Mutating a minibinder against the transcriptional regulator MraZ

The target is MraZ from Chloroflexota, with the sequence: MQSKKECRMFSGQYNTTLNSTNQLTPPQRFGDLLAQGGVVTQGFDRNLMVLTSQAFQELTSRVMSMNLTNPLARMLLRMLLGNANEVALDQTGQLTIPKKLCRIANLQSPTVMVGMGDFFEIWSAEAWSEQETKLTDSEADPSRYSSLNLVMR

The starting binder is: SREELRRVRRIIFRLTFRAFHLFVRLGGGDSPDARALARAYARAVAIRRRVLRALESGSSPDSDELLREALEFAREFERVLREVERRHQ

A model of the two together, with the target as the first chain:
Amino acid sequence: MQSKKECRMFSGQYNTTLNSTNQLTPPQRFGDLLAQGGVVTQGFDRNLMVLTSQAFQELTSRVMSMNLTNPLARMLLRMLLGNANEVALDQTGQLTIPKKLCRIANLQSPTVMVGMGDFFEIWSAEAWSEQETKLTDSEADPSRYSSLNLVMR
Amino acid sequence: SREELRRVRRIIFRLTFRAFHLFVRLGGGDSPDARALARAYARAVAIRRRVLRALESGSSPDSDELLREALEFAREFERVLREVERRHQ
Repeated sequence: MQSKKECRMFSGQYNTTLNSTNQLTPPQRFGDLLAQGGVVTQGFDRNLMVLTSQAFQELTSRVMSMNLTNPLARMLLRMLLGNANEVALDQTGQLTIPKKLCRIANLQSPTVMVGMGDFFEIWSAEAWSEQETKLTDSEADPSRYSSLNLVMR
Repeated sequence: SREELRRVRRIIFRLTFRAFHLFVRLGGGDSPDARALARAYARAVAIRRRVLRALESGSSPDSDELLREALEFAREFERVLREVERRHQ
């Protein structure tokens, strides 16, 4: 039995299909998290990033408090703003992805949705397969993570 | 009045989107206008969070008061935006 107060994170990996009108059907949990609106924008890896509208505004509020003489902060703002579009589930539970963003991420059927905590990513299946190959090889070598100083407490 | 709460959340969201674009256009520095936009943006985020909680909990006894507060804020926020936009055309 599924709890109504289940985790408020986007998690898991889901194969999806982009239809001919650029619509995707997210898993129910992702859809539930987007019930009050979302934003889709360009991701960091030739993919897309989808956040709740609240999470997007909290993120951009934090960026607005940064010192924007820092060129990395300005680049982050341009990426977040340049292609950001409101997105919402329609009555059939589908998201419509703007055509420009589909081109940026080279989205074709099939696609993959990947939960990342406060957001999820949308990848072409081809691009995700390449990424998965890298992850499998890297997970066999724990030394690559030593620079991140990960601490289990 | 749930529909009205949803509508005012969308109105405020679009105002925050305008504020964000304007803030970036100003260079995001310490100018009085940039600081005013950042303050208004943070208030908008807080108000939208409160409206979100009211929507998620269903009917709330103070929803009408919250709606009035949110509408009043939206008018104030739009006034701030228009003034800054006018100064930086």

All structures and outcomes here are computed predictions, and none has been confirmed by experiment.

What does Phe17Leu, in the binder's first helix, do to the starting design? It gives a better predicted binder. Phenylalanine lies against the target's Phe56 and Ala84, while leucine keeps only Phe56. Nearby contacts rearrange: the binder's His21 and Val24 reach the target's Gly82 and Arg78, although its Thr16 loses a hydrogen bond to target Gln57. A smaller hydrophobic side chain may let the helix settle more comfortably. This becomes the working design.

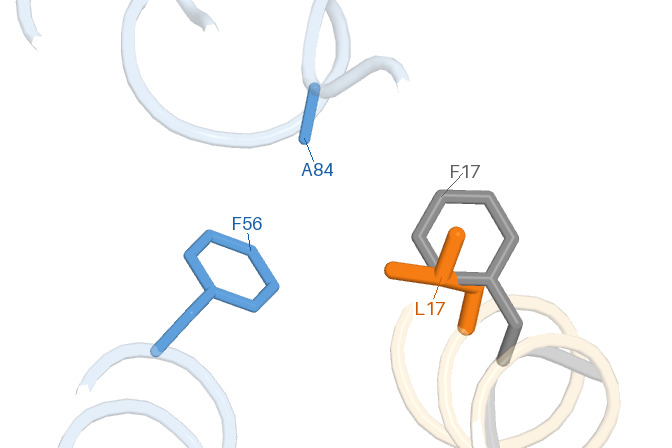
Phe17Leu beside target Phe56 and Ala84, with the old side chain gray, the new one orange and the target's residues blue. Throughout, dashed lines are the polar contacts of just the one model drawn; the text goes by what most predictions agree on, which may be fewer bonds.

How does Leu17Ile + Phe23Leu + Val24Leu fare along the same helix? By the model, it is far less likely to bind. The original residues touch the target's Phe56, Met64, Arg74 and Arg78, but the variant cannot be placed reliably on the target. All the replacements are hydrophobic, which suggests that shape matters too, though we cannot tell which mutation does the harm. None is kept.

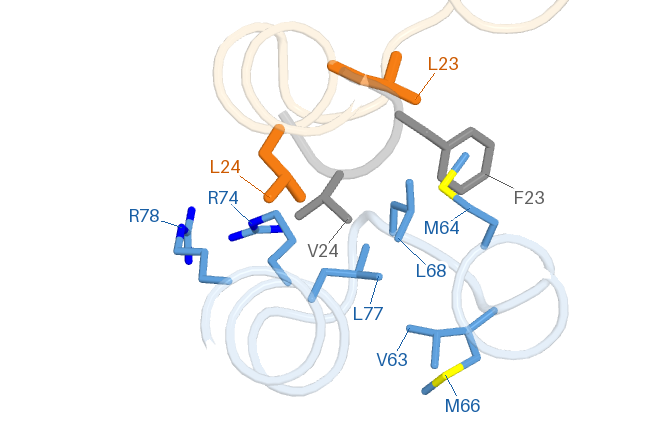
Val24Leu and Phe23Leu near target Met64, Leu68, Arg74 and Arg78.

What about Gly29Ile, in the loop after that helix? The result is a poorer predicted binder, and it is set aside. Glycine only grazes the target's Met66 and Asn67, yet with isoleucine the binder's placement becomes uncertain. A branched residue may restrict the loop in this version of the binder, but such faint contacts explain little.

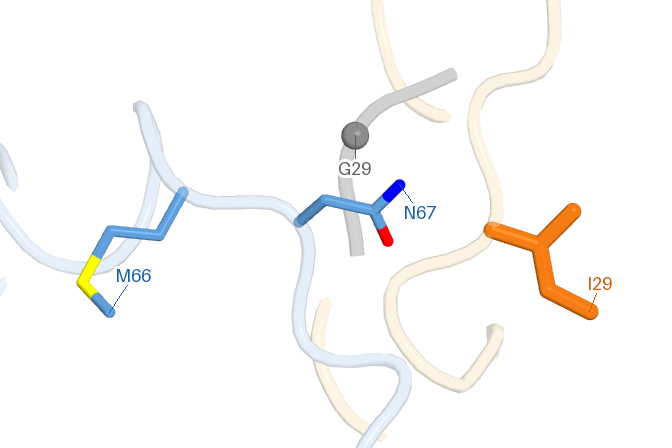
Gly29Ile, overlaid on the earlier design's pose, beside target Met66 and Asn67.

What follows from Tyr41Val, in the second helix? Predicted binding is far poorer, so tyrosine stays. It spreads across the target's Gln57, Thr60, Ser61 and Met64 and hydrogen-bonds to Thr60. With valine, no dependable complex emerges. Valine has no hydroxyl and is probably too short to cover this stretch of target helix.

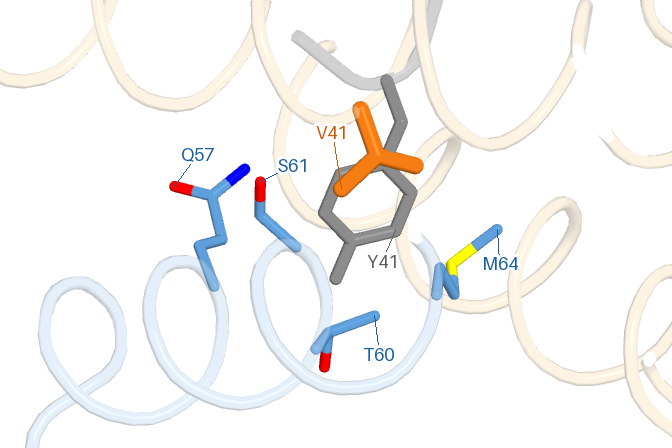
Tyr41Val facing target Gln57, Thr60, Ser61 and Met64.

And Val24Leu on its own, back in the first helix? The model finds it about as likely to bind as the working design. Valine touches the target's Arg74 and Arg78; leucine keeps Arg78 and adds a hydrogen bond to it through the binder's backbone. Elsewhere, binder Gly27 loses its backbone hydrogen bond with target Leu68, and binder Leu55 leaves target Gln36. The gains and losses may cancel, and valine remains.

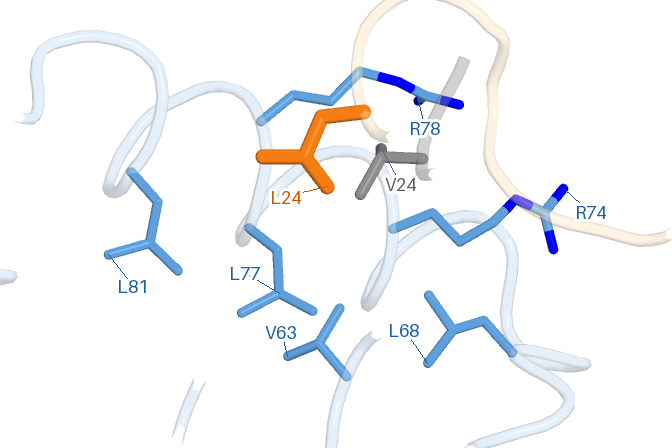
Val24Leu among target Arg74, Leu77, Arg78 and Leu81.

How does the design respond to Gly28Val in the loop? It becomes a far poorer predicted binder. This glycine makes only glancing contact with the target's Met66 and Leu68, and the valine variant has no clear bound position. Glycine can adopt backbone angles that other residues resist, so the cost may lie in the loop's shape. The mutation is dropped.

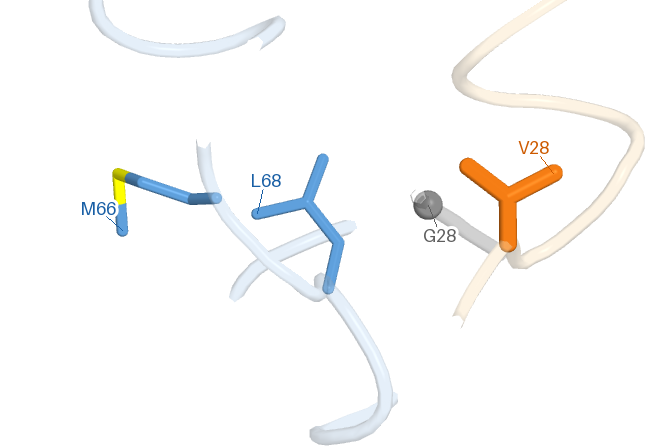
Gly28Val, overlaid on the earlier design's pose, near target Met66 and Leu68.

What comes of Arg10Trp + Phe20Tyr + Tyr41Pro, spread over the first two helices? This variant is much less likely to bind, by the model, and is discarded. Binder Arg10 merely brushes target Glu86, but binder Phe20 nestles among the target's Thr60, Val63, Met64 and Leu81, and binder Tyr41 hydrogen-bonds to that same threonine. No convincing complex is predicted afterward. A hydroxyl in a largely hydrophobic patch and a proline in a helix are both plausible causes, and this step does not separate them.

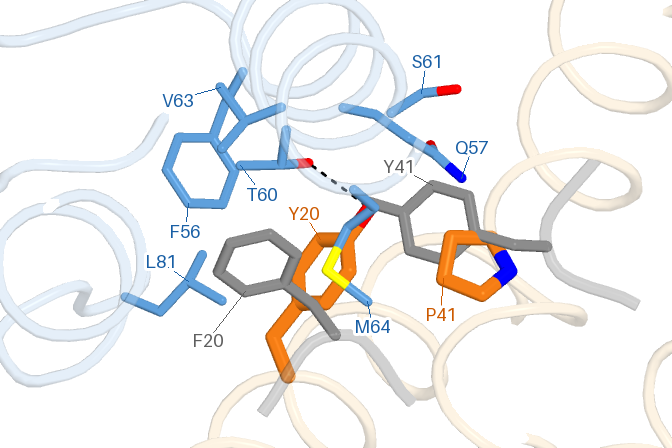
Phe20Tyr and Tyr41Pro with target Thr60, Val63, Met64 and Leu81.

What if the loop takes a charge, with Gly28Asp? That makes a poorer predicted binder. In place of glycine's light touch on the target's Met66 and Leu68, we get an uncertain placement of the whole binder. Both a hydrophobic and an acidic replacement have now cost something, which fits a need for glycine's flexibility or small size. Glycine stays.

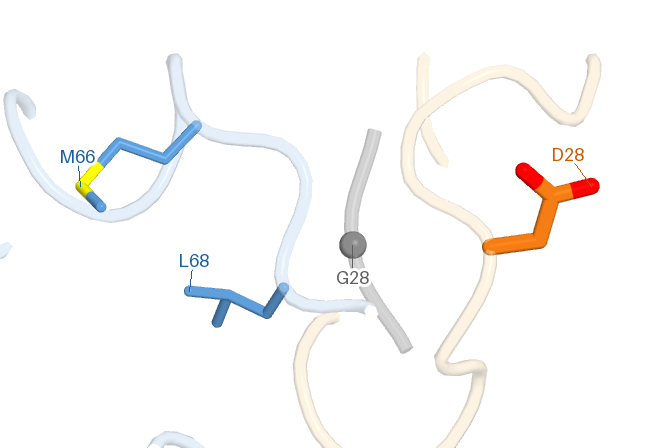
Gly28Asp, overlaid on the earlier design's pose, near target Met66 and Leu68.

What difference does Val45Leu make in the second helix? By the model, the design is less likely to bind. Either side chain rests on the target's Gln57, but with leucine the binder's Arg9 loses its hydrogen bonds to target Gln54 and the Gln36 backbone, and binder His21 parts from target Gly82. The extra bulk may nudge the first helix out of position. Valine is retained.

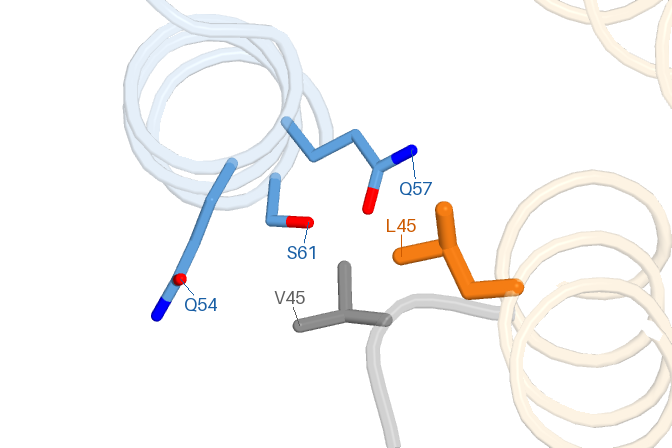
Val45Leu beside target Gln54, Gln57 and Ser61.

Where does Phe23Asp + Gly29Ile + Arg48Ser lead, changing the first helix, the loop and the second helix together? It yields a better predicted binder, and all three mutations enter the working design. Binder Asp23 keeps phenylalanine's contact with target Met64 and adds a salt bridge to target Arg78. The loop's Ile29 makes no lasting contact, and Ser48 gives up arginine's hydrogen bonds to the target's Ser53 and Gln57, while binder Thr16 regains its bond to Gln57. The new charge pair is an appealing explanation, but no variant isolates it. Notice that Gly29Ile, unfavorable alone, is tolerated in this company.

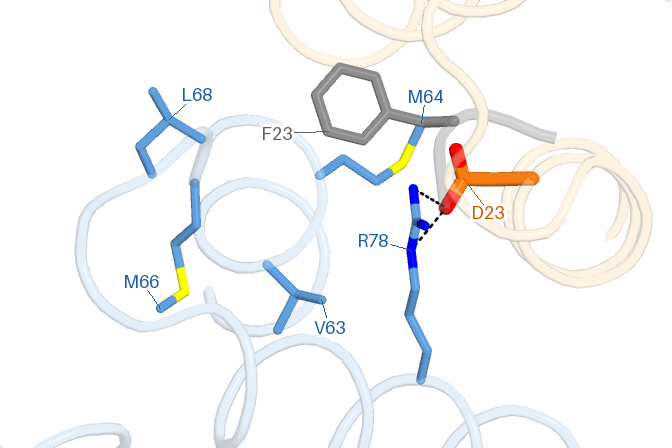
Phe23Asp with target Met64, Met66, Leu68 and Arg78.

What happens when Arg9Asp reverses a charge early in the first helix? The model makes binding far less likely, and the mutation is left behind. Arginine hydrogen-bonds to the target's Gln54, whereas the aspartate variant finds no trustworthy position. Aspartate is short and cannot donate a side-chain hydrogen bond, so it may lack both the reach and the chemistry for this site.

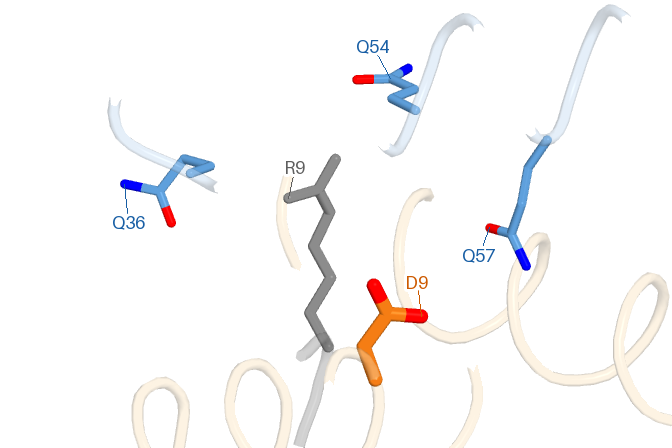
Arg9Asp near target Gln36, Gln54 and Gln57.

And what of Arg9Tyr at the same position? This is a far better predicted binder, and it becomes the working design. Tyrosine trades the bond to target Gln54 for one to target Ser53, and lies against both Ser53 and Gln36. Farther along, binder Leu17 gains the target's Ala84 and Glu86, and binder Phe20 gains its Phe56. Positive charge is evidently dispensable here. Reach and a hydrogen-bond donor, shared by arginine and tyrosine, seem to matter more, with the ring adding surface for packing.

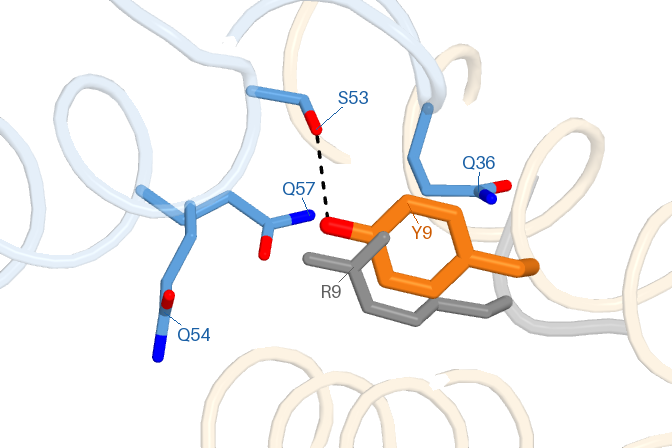
Arg9Tyr near target Gln36, Ser53, Gln54 and Gln57.

How does Leu17Met + Tyr41Val + Val80Leu compare, with one mutation in each helix? It is a poorer predicted binder and is not adopted. Binder Met17 holds target Ala84 but lets go of Phe56 and Glu86. Binder Val41 still reaches the target's Ser61 and Met64 but loses Thr60, hydrogen bond included, and binder Tyr9 switches its bond from target Ser53 to Gln54. Position 80 of the binder has no persistent target contact either way. The earlier Tyr41Val step makes that mutation a suspect, without clearing the others.

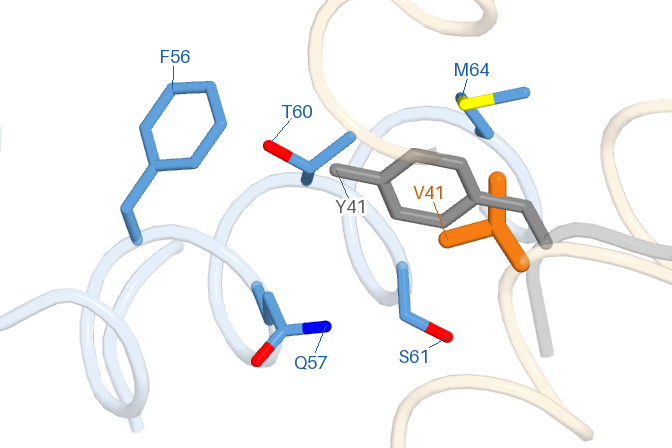
Tyr41Val with target Phe56, Thr60, Ser61 and Met64.

What if the combination is Leu17Met + Val24Leu + Val80Leu instead? By the model, it is far less likely to bind, so the working design stands. Here methionine touches the target's Phe56, Ala84 and Asn85, leaving Glu86, and binder Leu24 meets target Arg78 as valine does. However, binder Phe20 loses that arginine, and binder His21 loses its hydrogen bond to the backbone of target Gly82. The first helix may sit less snugly, though these modest shifts hardly explain so large a drop.

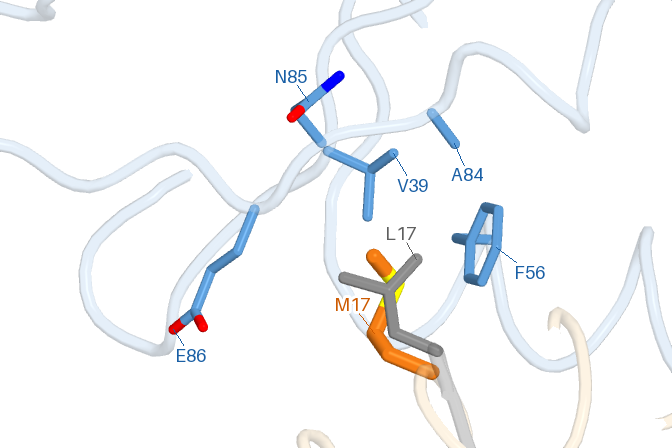
Leu17Met among target Phe56, Ala84, Asn85 and Glu86.

What is the effect of placing leucines across the first two helices, with Phe20Leu + Asp23Leu + Tyr41Leu? We get a much poorer predicted binder, which goes no further. Binder Leu20 keeps the target's Phe56, Thr60 and Leu81 but misses Met64 and Arg78. The other new leucines both touch target Met64, without the salt bridge to Arg78 or the hydrogen bond to Thr60. Hydrophobicity alone seems a weak substitute for broad rings and matched polar groups, though the blame cannot be divided.

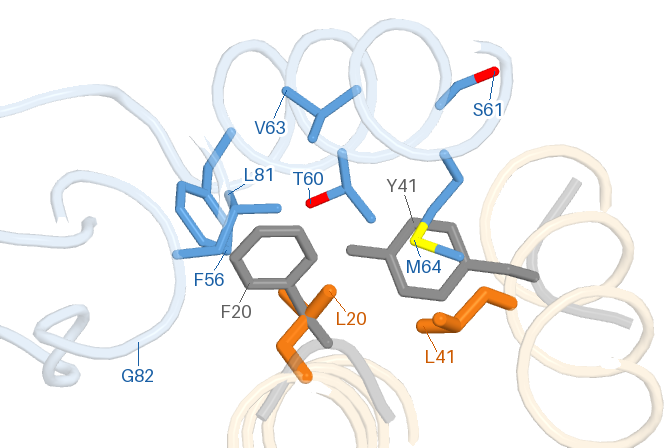
Phe20Leu and Tyr41Leu facing target Phe56, Thr60, Met64 and Leu81.

How does Val24Leu alone behave in the present working design? This time the model rates it less likely to bind, and valine stays. Leucine still touches target Arg78, but binder Phe20 again loses that residue, and binder His21 loses its bond to the target's Gly82 backbone. The same losses accompany Leu17Met + Val24Leu + Val80Leu, pointing to Val24Leu as their source. A mutation that was neutral earlier now carries a cost, perhaps because the interface around it has shifted.

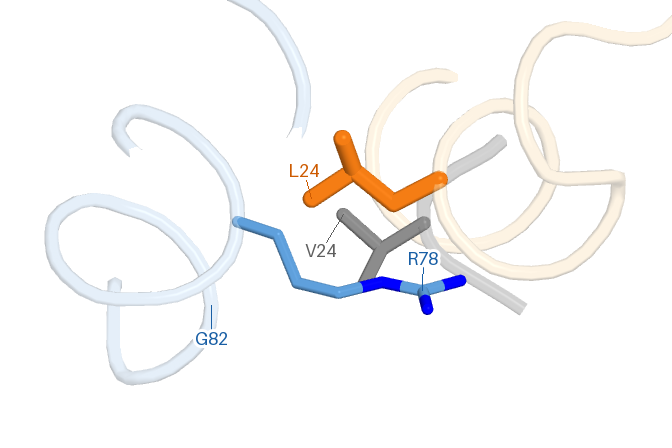
Val24Leu beside target Arg78 and Gly82.

What should we expect from Phe13Asn + Ser48Ile + Arg49His, in the first and second helices? The variant is a far poorer predicted binder and is rejected. In the working design, binder Phe13 covers the target's Val39, Ser53 and Glu86, binder Ser48 now hydrogen-bonds to target Gln57, and binder Arg49 forms a salt bridge with target Glu58. After the mutations, the bound arrangement is unresolved. A ring, a hydroxyl and a dependable positive charge disappear together, and any of them could matter.

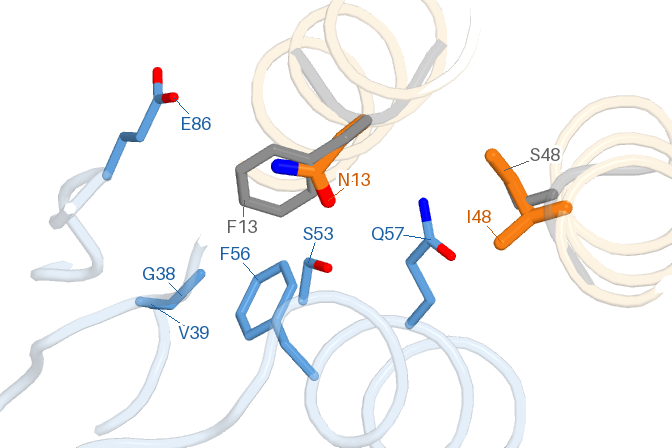
Phe13Asn and Ser48Ile, overlaid on the earlier design's pose, with target Val39, Ser53, Gln57 and Glu86.

What does Val24Ile do in the first helix? It leaves the design less likely to bind, by the model, and is not kept. Valine rests against target Arg78, whereas isoleucine only skims target Gly82. Binder Phe20 also loses the arginine, although binder Leu17 gains target Asn85. As with leucine, one extra carbon seems more than this position now comfortably holds.

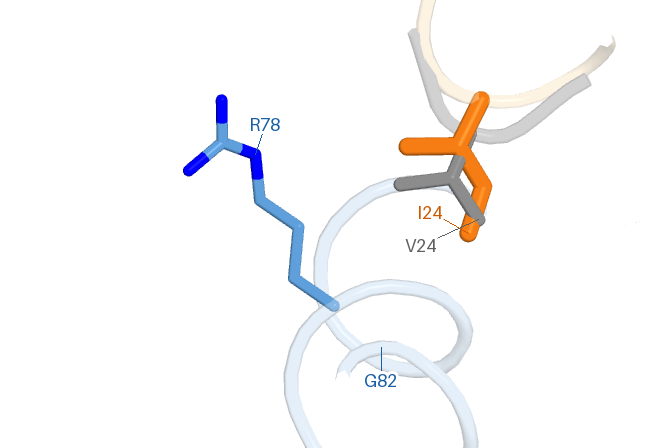
Val24Ile beside target Arg78 and Gly82.

The best design overall carries Arg9Tyr + Phe17Leu + Phe23Asp + Gly29Ile + Arg48Ser. It is a far better predicted binder than the start, and its interface is modelled with confidence.

Its sequence is: SREELRRVYRIIFRLTLRAFHLDVRLGGIDSPDARALARAYARAVAISRRVLRALESGSSPDSDELLREALEFAREFERVLREVERRHQ

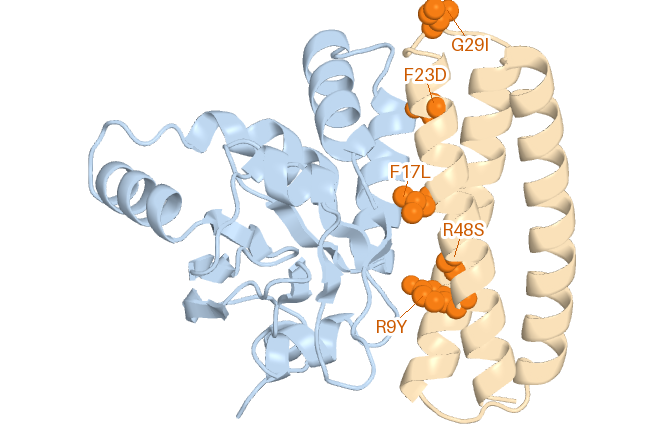
The whole final complex, with the target pale blue, the binder pale orange and the side chains that differ from the start as orange spheres.

So what does this target want from a binder? Along the binder's first helix, the predictions favor tyrosine at 9 for target Gln36 and Ser53, leucine at 17 for target Phe56 and Ala84, and compact valine at 24 beside target Arg78. With support only from combined mutations, they also favor phenylalanine at 13 over target Val39, phenylalanine at 20 among target Phe56, Met64 and Leu81, and aspartate at 23 opposite target Arg78.

On the second helix, they favor tyrosine at 41, which both covers and hydrogen-bonds to target Thr60, and a small valine at 45 against target Gln57. Polar contacts complete the modelled interface, though their individual worth is untested. The binder's Thr16 and Ser48 hydrogen-bond to target Gln57, its His21 bonds to the target backbone at Gly82 and Ala84, and its Arg14, Arg49 and Glu56 pair with the target's Glu86, Glu58 and Arg8, respectively.

On the binder, the predictions argue against aspartate at 9, shrinking Tyr41, enlarging Val24 or Val45, and replacing Gly28 in the loop. They favor rings where the target offers a broad surface and small side chains where room appears limited, with each mutation judged again whenever its neighbors change.